Interviewer: How does a small helical protein settle on a surface where acidic side chains, arginines and aromatic rings are mixed across helices and loops? That is the problem at this site on a DinB superfamily protein, and our candidate is a 74-residue minibinder.

The target sequence is: MSLPPDESAELAEPTEAPGERQGVEEFLDYYREVMRRKVSGLDQAALSRSVAASTLTLGGIIKHLSLVEESWFVEDILGQELSDPWAAIDWETDRDWDFESAANDSPEYLLTLHAKACERSRQILADIDDLDTLVAREPSSGDRFNVRWVLIHMIEEYARHVGHADLIRESIDGATGD

The starting binder is: MSDDEREARDRVAHSRVVRDLKKLHPGSRGRRRALRKFAEALPELGPRLLPVIEKKFGPEAHAIYREAYERARQ

Co-folded model of the target and the binder:
């Protein structure tokens, strides 16, 4: 059984002639919402289904994207430590914990986790005036990204996984589109 | 530094490397660059990371890391 998808008019298309920052922010928000719509209306069993030879699931993808939000915005941009559930994980042992653990989570938990991560990312970004700003955390490699790169990478991350989500969602209940 | 303190530090560093690689897509230029930089910046972690990288990130990632690790030791 699945819940109806959210058909809210809140899925706004990005502005067609924006400045750089507006364009990047609007495309990131667009894909954040598309991913949430691919998860919406499904129960826990549906969110744990995979297709073909892949082990990817809708629940796994949105949980993974929640980690990616916090890791880039809180950990890298602000230089702060990850919060739970991520802080407790030994990633050496459980590299794919974000994807795999989603099978134990309710749809409400997964959607709430993602919404909170996205809102925190928006708050962090709102305090940054210049996209050339280097992230605060020095990565193990020694090369620091700037905020512009992070935003572009976030769009790439979402677009790749929304493509996966399109196929998974269609296989579950035939839903297509944004 | 005690053996326990050294082991705890190495475990934290190893976990950070794995997370940093995980944030970059498989096969991407960014991941390949990061693999080389990790080998150069943290050569003391190489013996432990070599099998982990092969197991968790596959043979291509392992080959890139190993080549840079061996070069950094020369």
């Amino acid at each position: 059984m699945s819940l109806p998808p959210d058909e809210s008019a809140e899925l706004a298309e990005p502005t067609e002639a924006p400045g750089e920052r507006q364009g990047v922010e609007e495309f990131l928000d667009y894909y954040r919402e598309v991913m949430r719509r691919k998860v919406s209306g499904l129960d826990q069993a549906a969110l744990s289904r995979s297709v073909a030879a892949s082990t990817l699931t809708l629940g796994g993808i949105i949980k993974h994207l929640s980690l990616v939000e916090e890791s880039w915005f809180v950990e890298d941009i602000l230089g702060q430590e990850l919060s739970d559930p991520w802080a407790a994980i030994d990633w050496e042992t459980d590299r794919d914990w974000d994807f795999e653990s989603a099978a134990n989570d309710s749809p409400e938990y997964l959607l709430t986790l993602h919404a909170k991560a996205c809102e925190r990312s928006r708050q962090i970004l709102a305090d940054i005036d210049d996209l050339d700003t280097l992230v605060a955390r020095e990565p193990s490699s020694g090369d620091r990204f700037n905020v512009r790169w992070v935003l572009i990478h976030m769009i790439e991350e979402y677009a790749r996984h929304v493509g996966h989500a399109d196929l998974i969602r269609e296989s579950i209940d035939g839903a297509t589109g944004d | 530094m005690s053996d326990d303190e050294r082991e705890a530090r190495d475990r934290v560093a190893h976990s950070r490397v794995v997370r940093d690689l995980k944030k970059l897509h498989p096969g991407s230029r960014g991941r390949r660059r990061a693999l080389r930089k990790f080998a150069e910046a943290l050569p003391e972690l190489g013996p432990r990371l070599l099998p982990v990288i092969e197991k968790k990130f596959g043979p291509e990632a392992h080959a890139i890391y190993r080549e840079a690790y061996e070069r950094a030791r020369q």

Designer: All structures and outcomes here are computed predictions, and none is a measurement.

Interviewer: Each mutant is compared with the parent sequence, meaning the best binder so far. What does H14Y+R19N do in the binder's first helix?

Designer: The starting binder cannot be placed reliably on the target, so the old contacts are unknown. This mutant comes out behind in the prediction. Its placement is also uncertain, leaving no structural explanation.

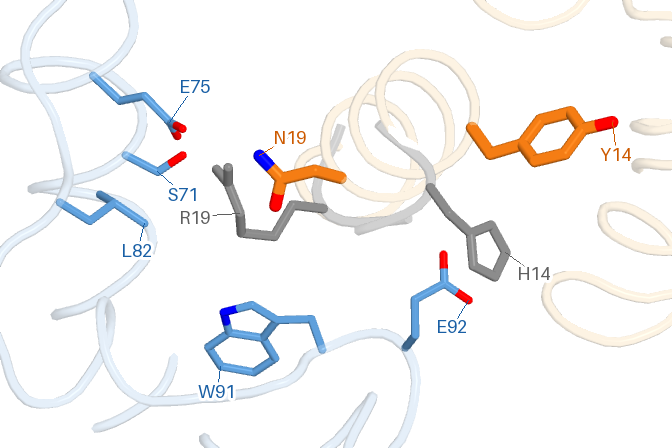
H14Y+R19N near target E75, W91 and E92, with old side chains gray, new ones orange and target residues blue. Throughout, dashed lines are the polar contacts of just the one model drawn; the description keeps to bonds found in a majority of the models.

Interviewer: And K56D, in the third helix?

Designer: K56 has no dependable contacts to compare. Predicted affinity is about unchanged, so the parent sequence stays. D56 rests against target R95 and hydrogen-bonds to it through the binder backbone.

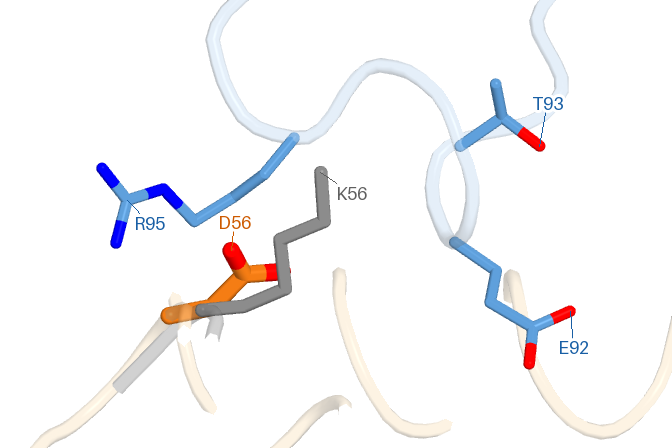
K56D beside target E92, T93 and R95.

Interviewer: What about R11K+R16E, in the first helix?

Designer: Neither arginine has known partners. The predicted effect is roughly neutral, and the binder still has no well-defined position.

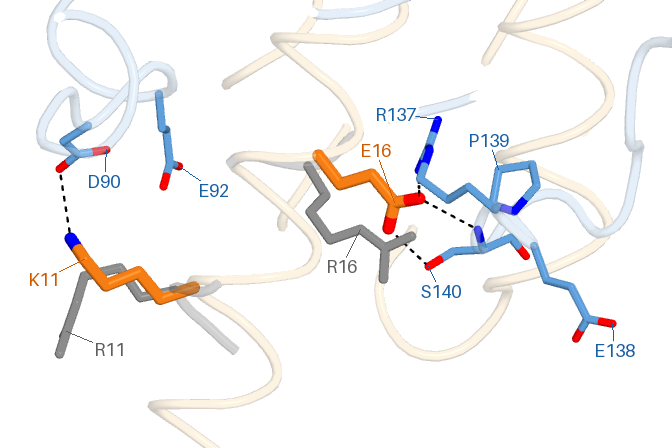
R11K+R16E with target D90, E92 and R137 through S140.

Interviewer: How does F38I fare in the second helix?

Designer: What F38 touches is likewise uncertain. Predicted affinity increases greatly, and F38I is carried forward. I38 sits against target loop residues S140 and S141. A compact, branched side chain may fit there more easily than an aromatic ring.

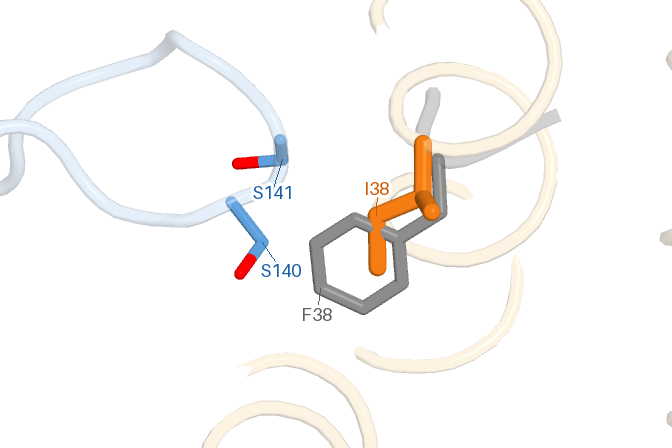
F38I next to target S140 and S141.

Interviewer: What happens with H14A?

Designer: H14 lies against target E92 and hydrogen-bonds to it. The mutant is a better predicted binder and becomes the parent sequence. A14 still touches E92 without the hydrogen bond, and binder K22 loses its salt bridge to target D96. Those losses do not explain a gain, though a small, helix-favoring residue may seat the helix more comfortably.

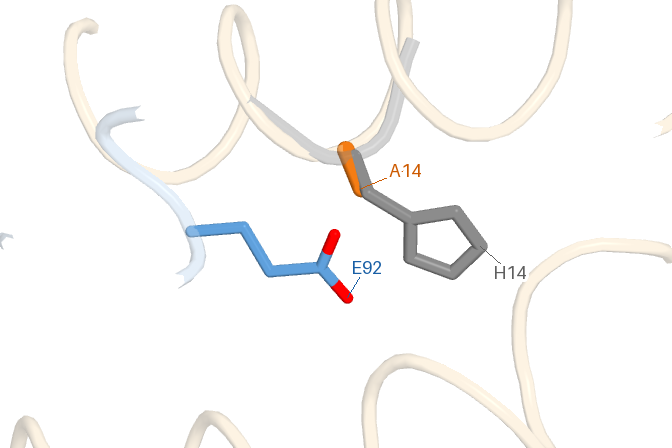
H14A beside target E92.

Interviewer: And K56H?

Designer: K56 hydrogen-bonds to the backbone of target T93 and leans on target R95, which also bonds to the lysine's backbone. The predicted effect is positive, so K56H is kept. H56 preserves the R95 contacts but bonds to the backbone of target E92 instead. Binder K22 regains target D96, and binder H25 gains a hydrogen bond to target E156, suggesting a better fit across the site.

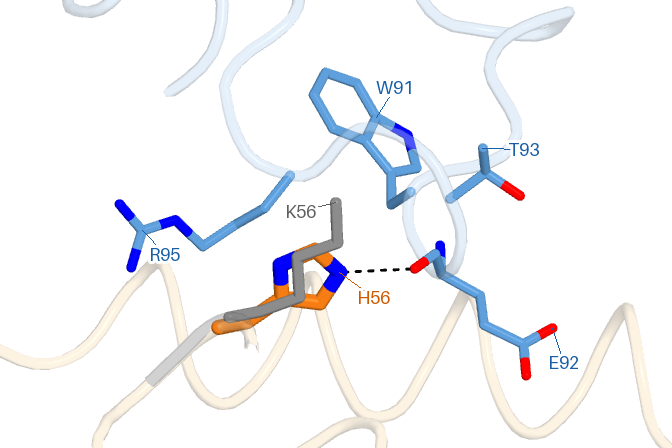
K56H with target W91, E92, T93 and R95.

Interviewer: What does D20Q do in the first helix?

Designer: D20 forms a salt bridge with target R137 and hydrogen bonds with the side chain and backbone of target S140. Predicted affinity decreases sharply. Q20 finds no lasting partner, the K22 bridge to target D96 disappears, and binder K23 fits less closely against target S71. A longer, neutral amide probably cannot replace a short carboxylate that both pairs with arginine and holds the loop.

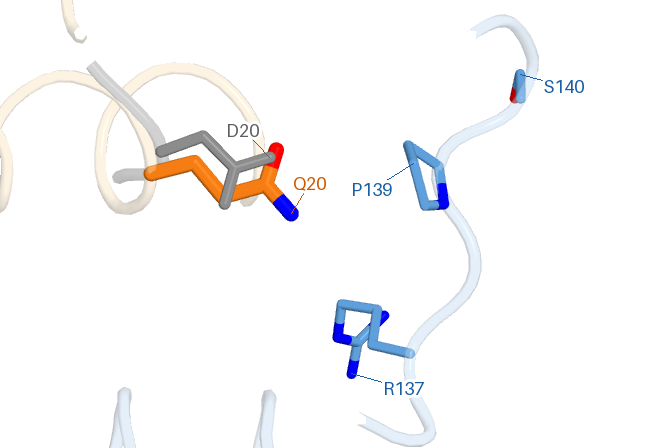
D20Q near target R137, P139 and S140.

Interviewer: How about K23V, at that helix's end?

Designer: K23 hydrogen-bonds to target S71, lies against W72 and pairs with D76, although the target's positive R137 is close. Its backbone bonds to target H153. The mutant is inferior by the score. V23 retains only the W72 and H153 contacts, while binder K22 and H25 lose their bonds to target D96 and E156. Valine apparently supplies nonpolar contact but lacks the reach and charge for the polar partners.

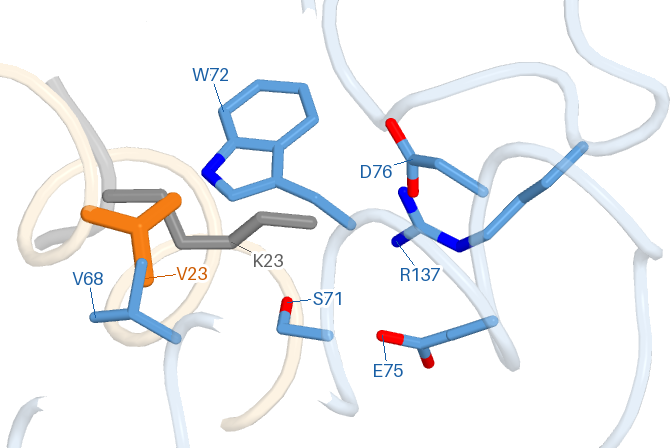
K23V among target S71, W72, E75, D76 and R137.

Interviewer: What comes of A14T+H25D?

Designer: A14 touches target E92. H25, in a binder loop, contacts target H153, E156, E157 and R160, hydrogen-bonding to E156 and R160. The mutant comes out about level and is not kept. T14 still meets E92, while D25 forms a salt bridge with R160 but sits near the negative E156 and E157. Attraction and repulsion may cancel.

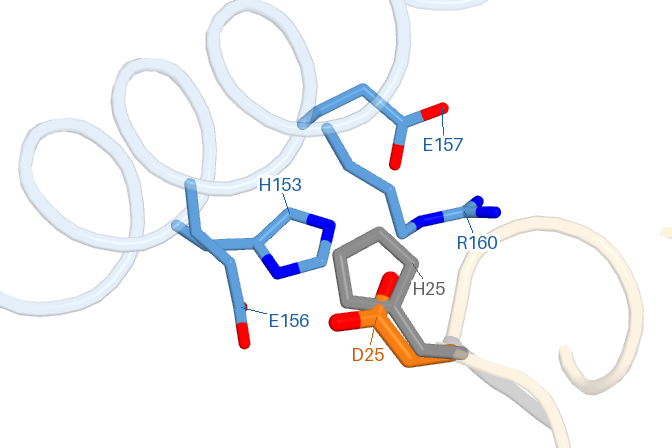
H25D with target H153, E156, E157 and R160.

Interviewer: And H25R+G30A?

Designer: H25 has those same partners, while G30, in the second helix, has no persistent target contact. This pair comes out ahead in the prediction and joins the parent sequence. R25 forms a salt bridge with target E156 and lies along R160. A30 touches target F145, as binder L24 now does too. Charge pairing, nonpolar contact and a steadier helix could each help, but neither substitution can be credited alone.

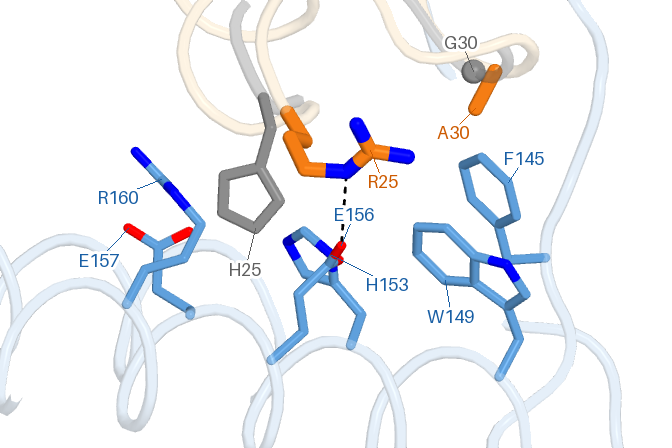
H25R+G30A near target F145, H153, E156 and R160.

Interviewer: What about R33N, in the second helix?

Designer: R33 makes a salt bridge with target D143. Predicted affinity hardly moves, and the parent sequence stands. N33 has no stable contact with the target, so that bridge seems to contribute little.

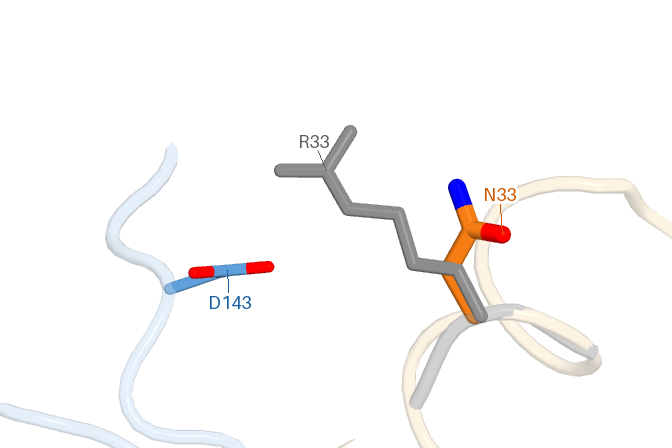
R33N beside target D143.

Interviewer: How does K23P compare?

Designer: K23 now pairs with both target E75 and D76, alongside its contacts with S71, W72 and H153. The predicted effect is strongly negative. P23 keeps W72 and the backbone bond to H153, but loses the salt bridges and the S71 bonds. Like valine it lacks a charged tip, and it may also distort the helix.

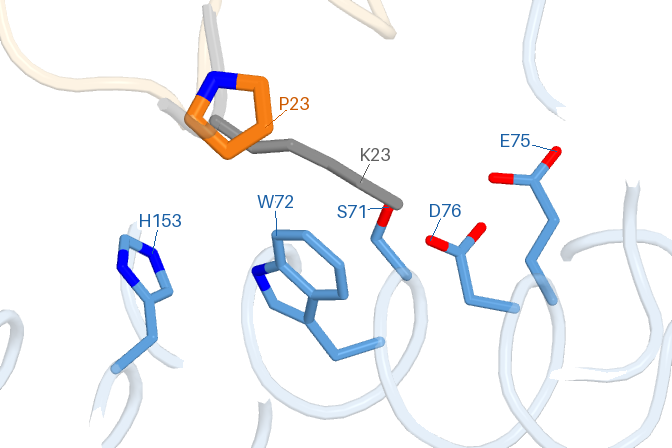
K23P among target S71, W72, E75, D76 and H153.

Interviewer: What does V17A+K37L do?

Designer: V17, in the first helix, only grazes target S140, and K37, in the second, rests on target S141 and D143. The prediction is essentially a tie, so neither substitution is adopted. A17 bonds to S140 through its backbone, and L37 keeps the lysine's neighbors. The charge at 37 appears dispensable, at least in this pairing.

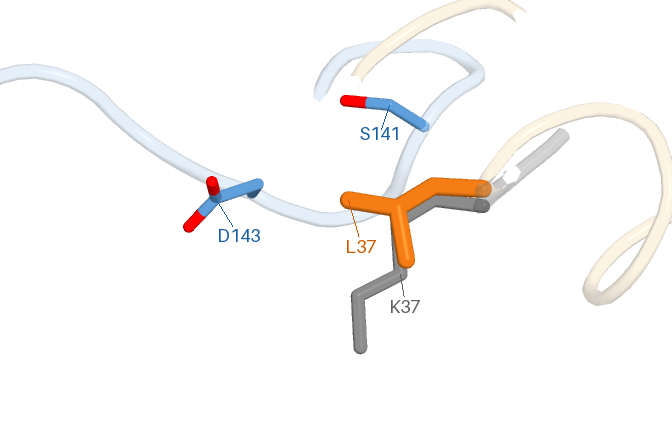
K37L next to target S141 and D143.

Interviewer: And D20S+I38S?

Designer: D20 holds target R137 and S140, while I38 fits against target S140 and S141. The mutant is a poorer predicted binder. S20 has no consistent partner, S38 just brushes S141, and binder L24 leaves target F145. New contacts elsewhere, including a salt bridge from binder R16 to target E81, do not appear to compensate. Losing the aspartate is a plausible cause, given D20Q, but the smaller residue at 38 may matter too.

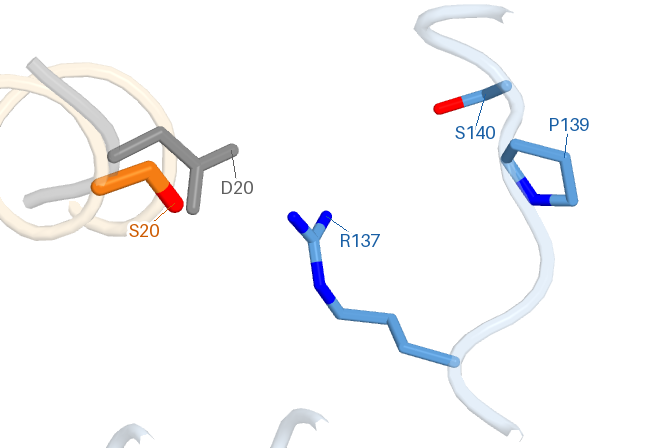
D20S near target R137, P139 and S140.

Interviewer: What happens with V17Q?

Designer: V17 has only its glancing contact with target S140. Predicted affinity decreases. Q17 hydrogen-bonds to S140, but binder D20 loses both of its bonds to that serine and sits near the negative target E75. The new bond may come at the expense of a better arrangement.

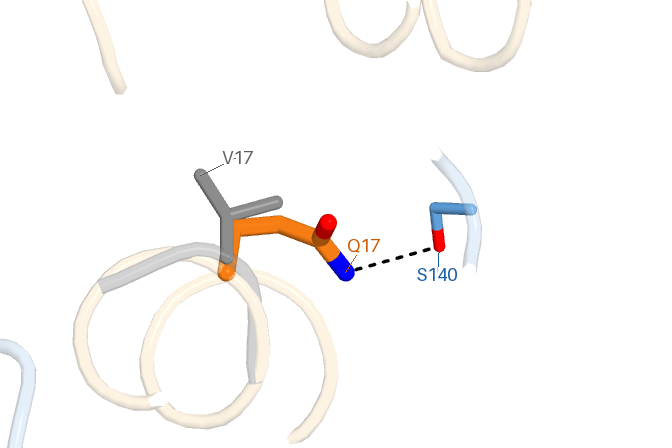
V17Q beside target S140.

Interviewer: How about H56F?

Designer: H56 bonds to the backbone of target E92 and contacts R95. There is no appreciable change by the score, and histidine stays. F56 lies against both residues and keeps its backbone bond to R95. Added ring contact may offset the missing hydrogen bond.

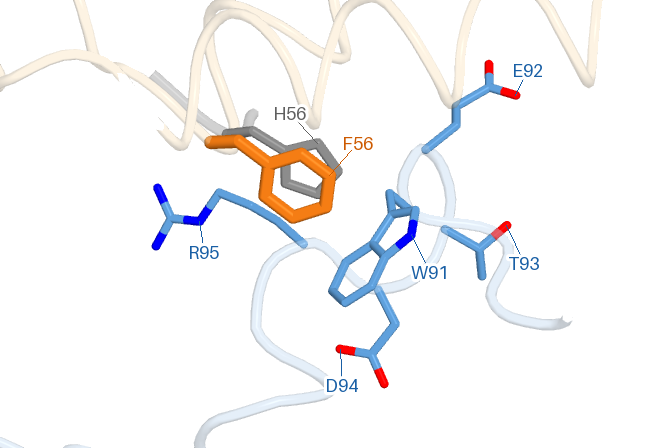
H56F with target W91 through R95.

Interviewer: And V17H?

Designer: Again the valine is only lightly in touch with target S140. This mutant comes out behind in the prediction. H17 hydrogen-bonds to S140, but binder I38 loses contact with target S141, and binder R25 fits less closely against target E156. As with glutamine, a larger polar side chain seems to disturb other contacts.

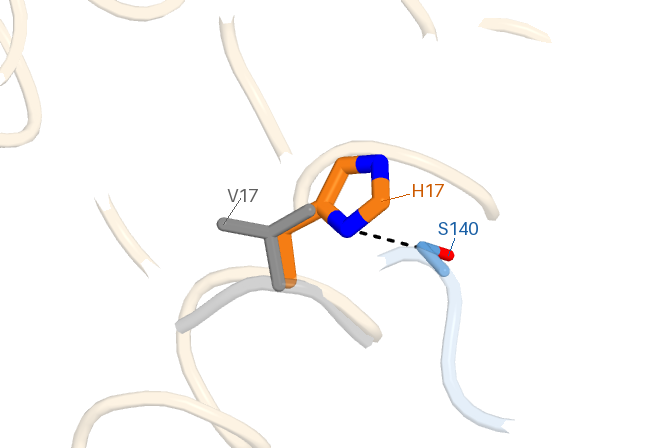
V17H beside target S140.

Interviewer: Which variant ranks highest overall?

Designer: The one carrying H14A+H25R+G30A+F38I+K56H. It is a far better predicted binder than the start, with a confidently modelled interface.

Its sequence is: MSDDEREARDRVAASRVVRDLKKLRPGSRARRRALRKIAEALPELGPRLLPVIEKHFGPEAHAIYREAYERARQ

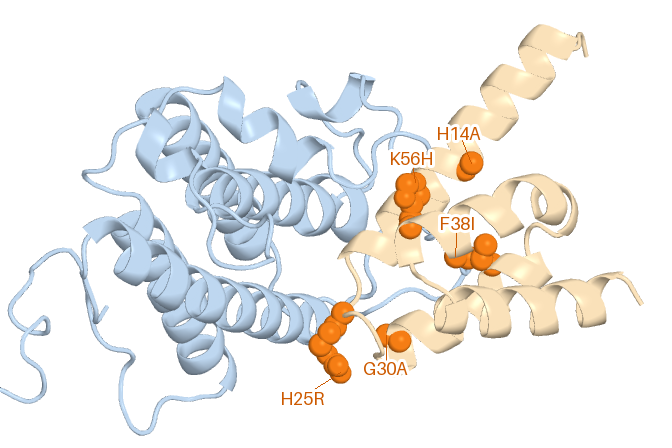
The whole final complex, with the target pale blue, the binder pale orange and side chains that differ from the start as orange spheres.

Interviewer: So what does this target want from a binder?

Designer: The predictions favor a first helix with precisely placed charges: aspartate at 20 for target R137 and S140, and lysine at 23 for target S71, W72, E75 and D76. In the final model, binder R19 also pairs with target E75, and binder K22 with target D96 and D98.

Around those, they favor isoleucine at 38 against target S140 and S141, alanine at 14 beside target E92, and a histidine or phenylalanine ring at 56 against target R95. Arginine at 25 and alanine at 30 are favored together, facing target E156 and F145. Binder positions 33 and 37 look tolerant.

They argue against giving up the charged side chains at 20 or 23, placing phenylalanine at 38, or putting a larger polar residue at 17, where an added hydrogen bond comes with lost contacts elsewhere.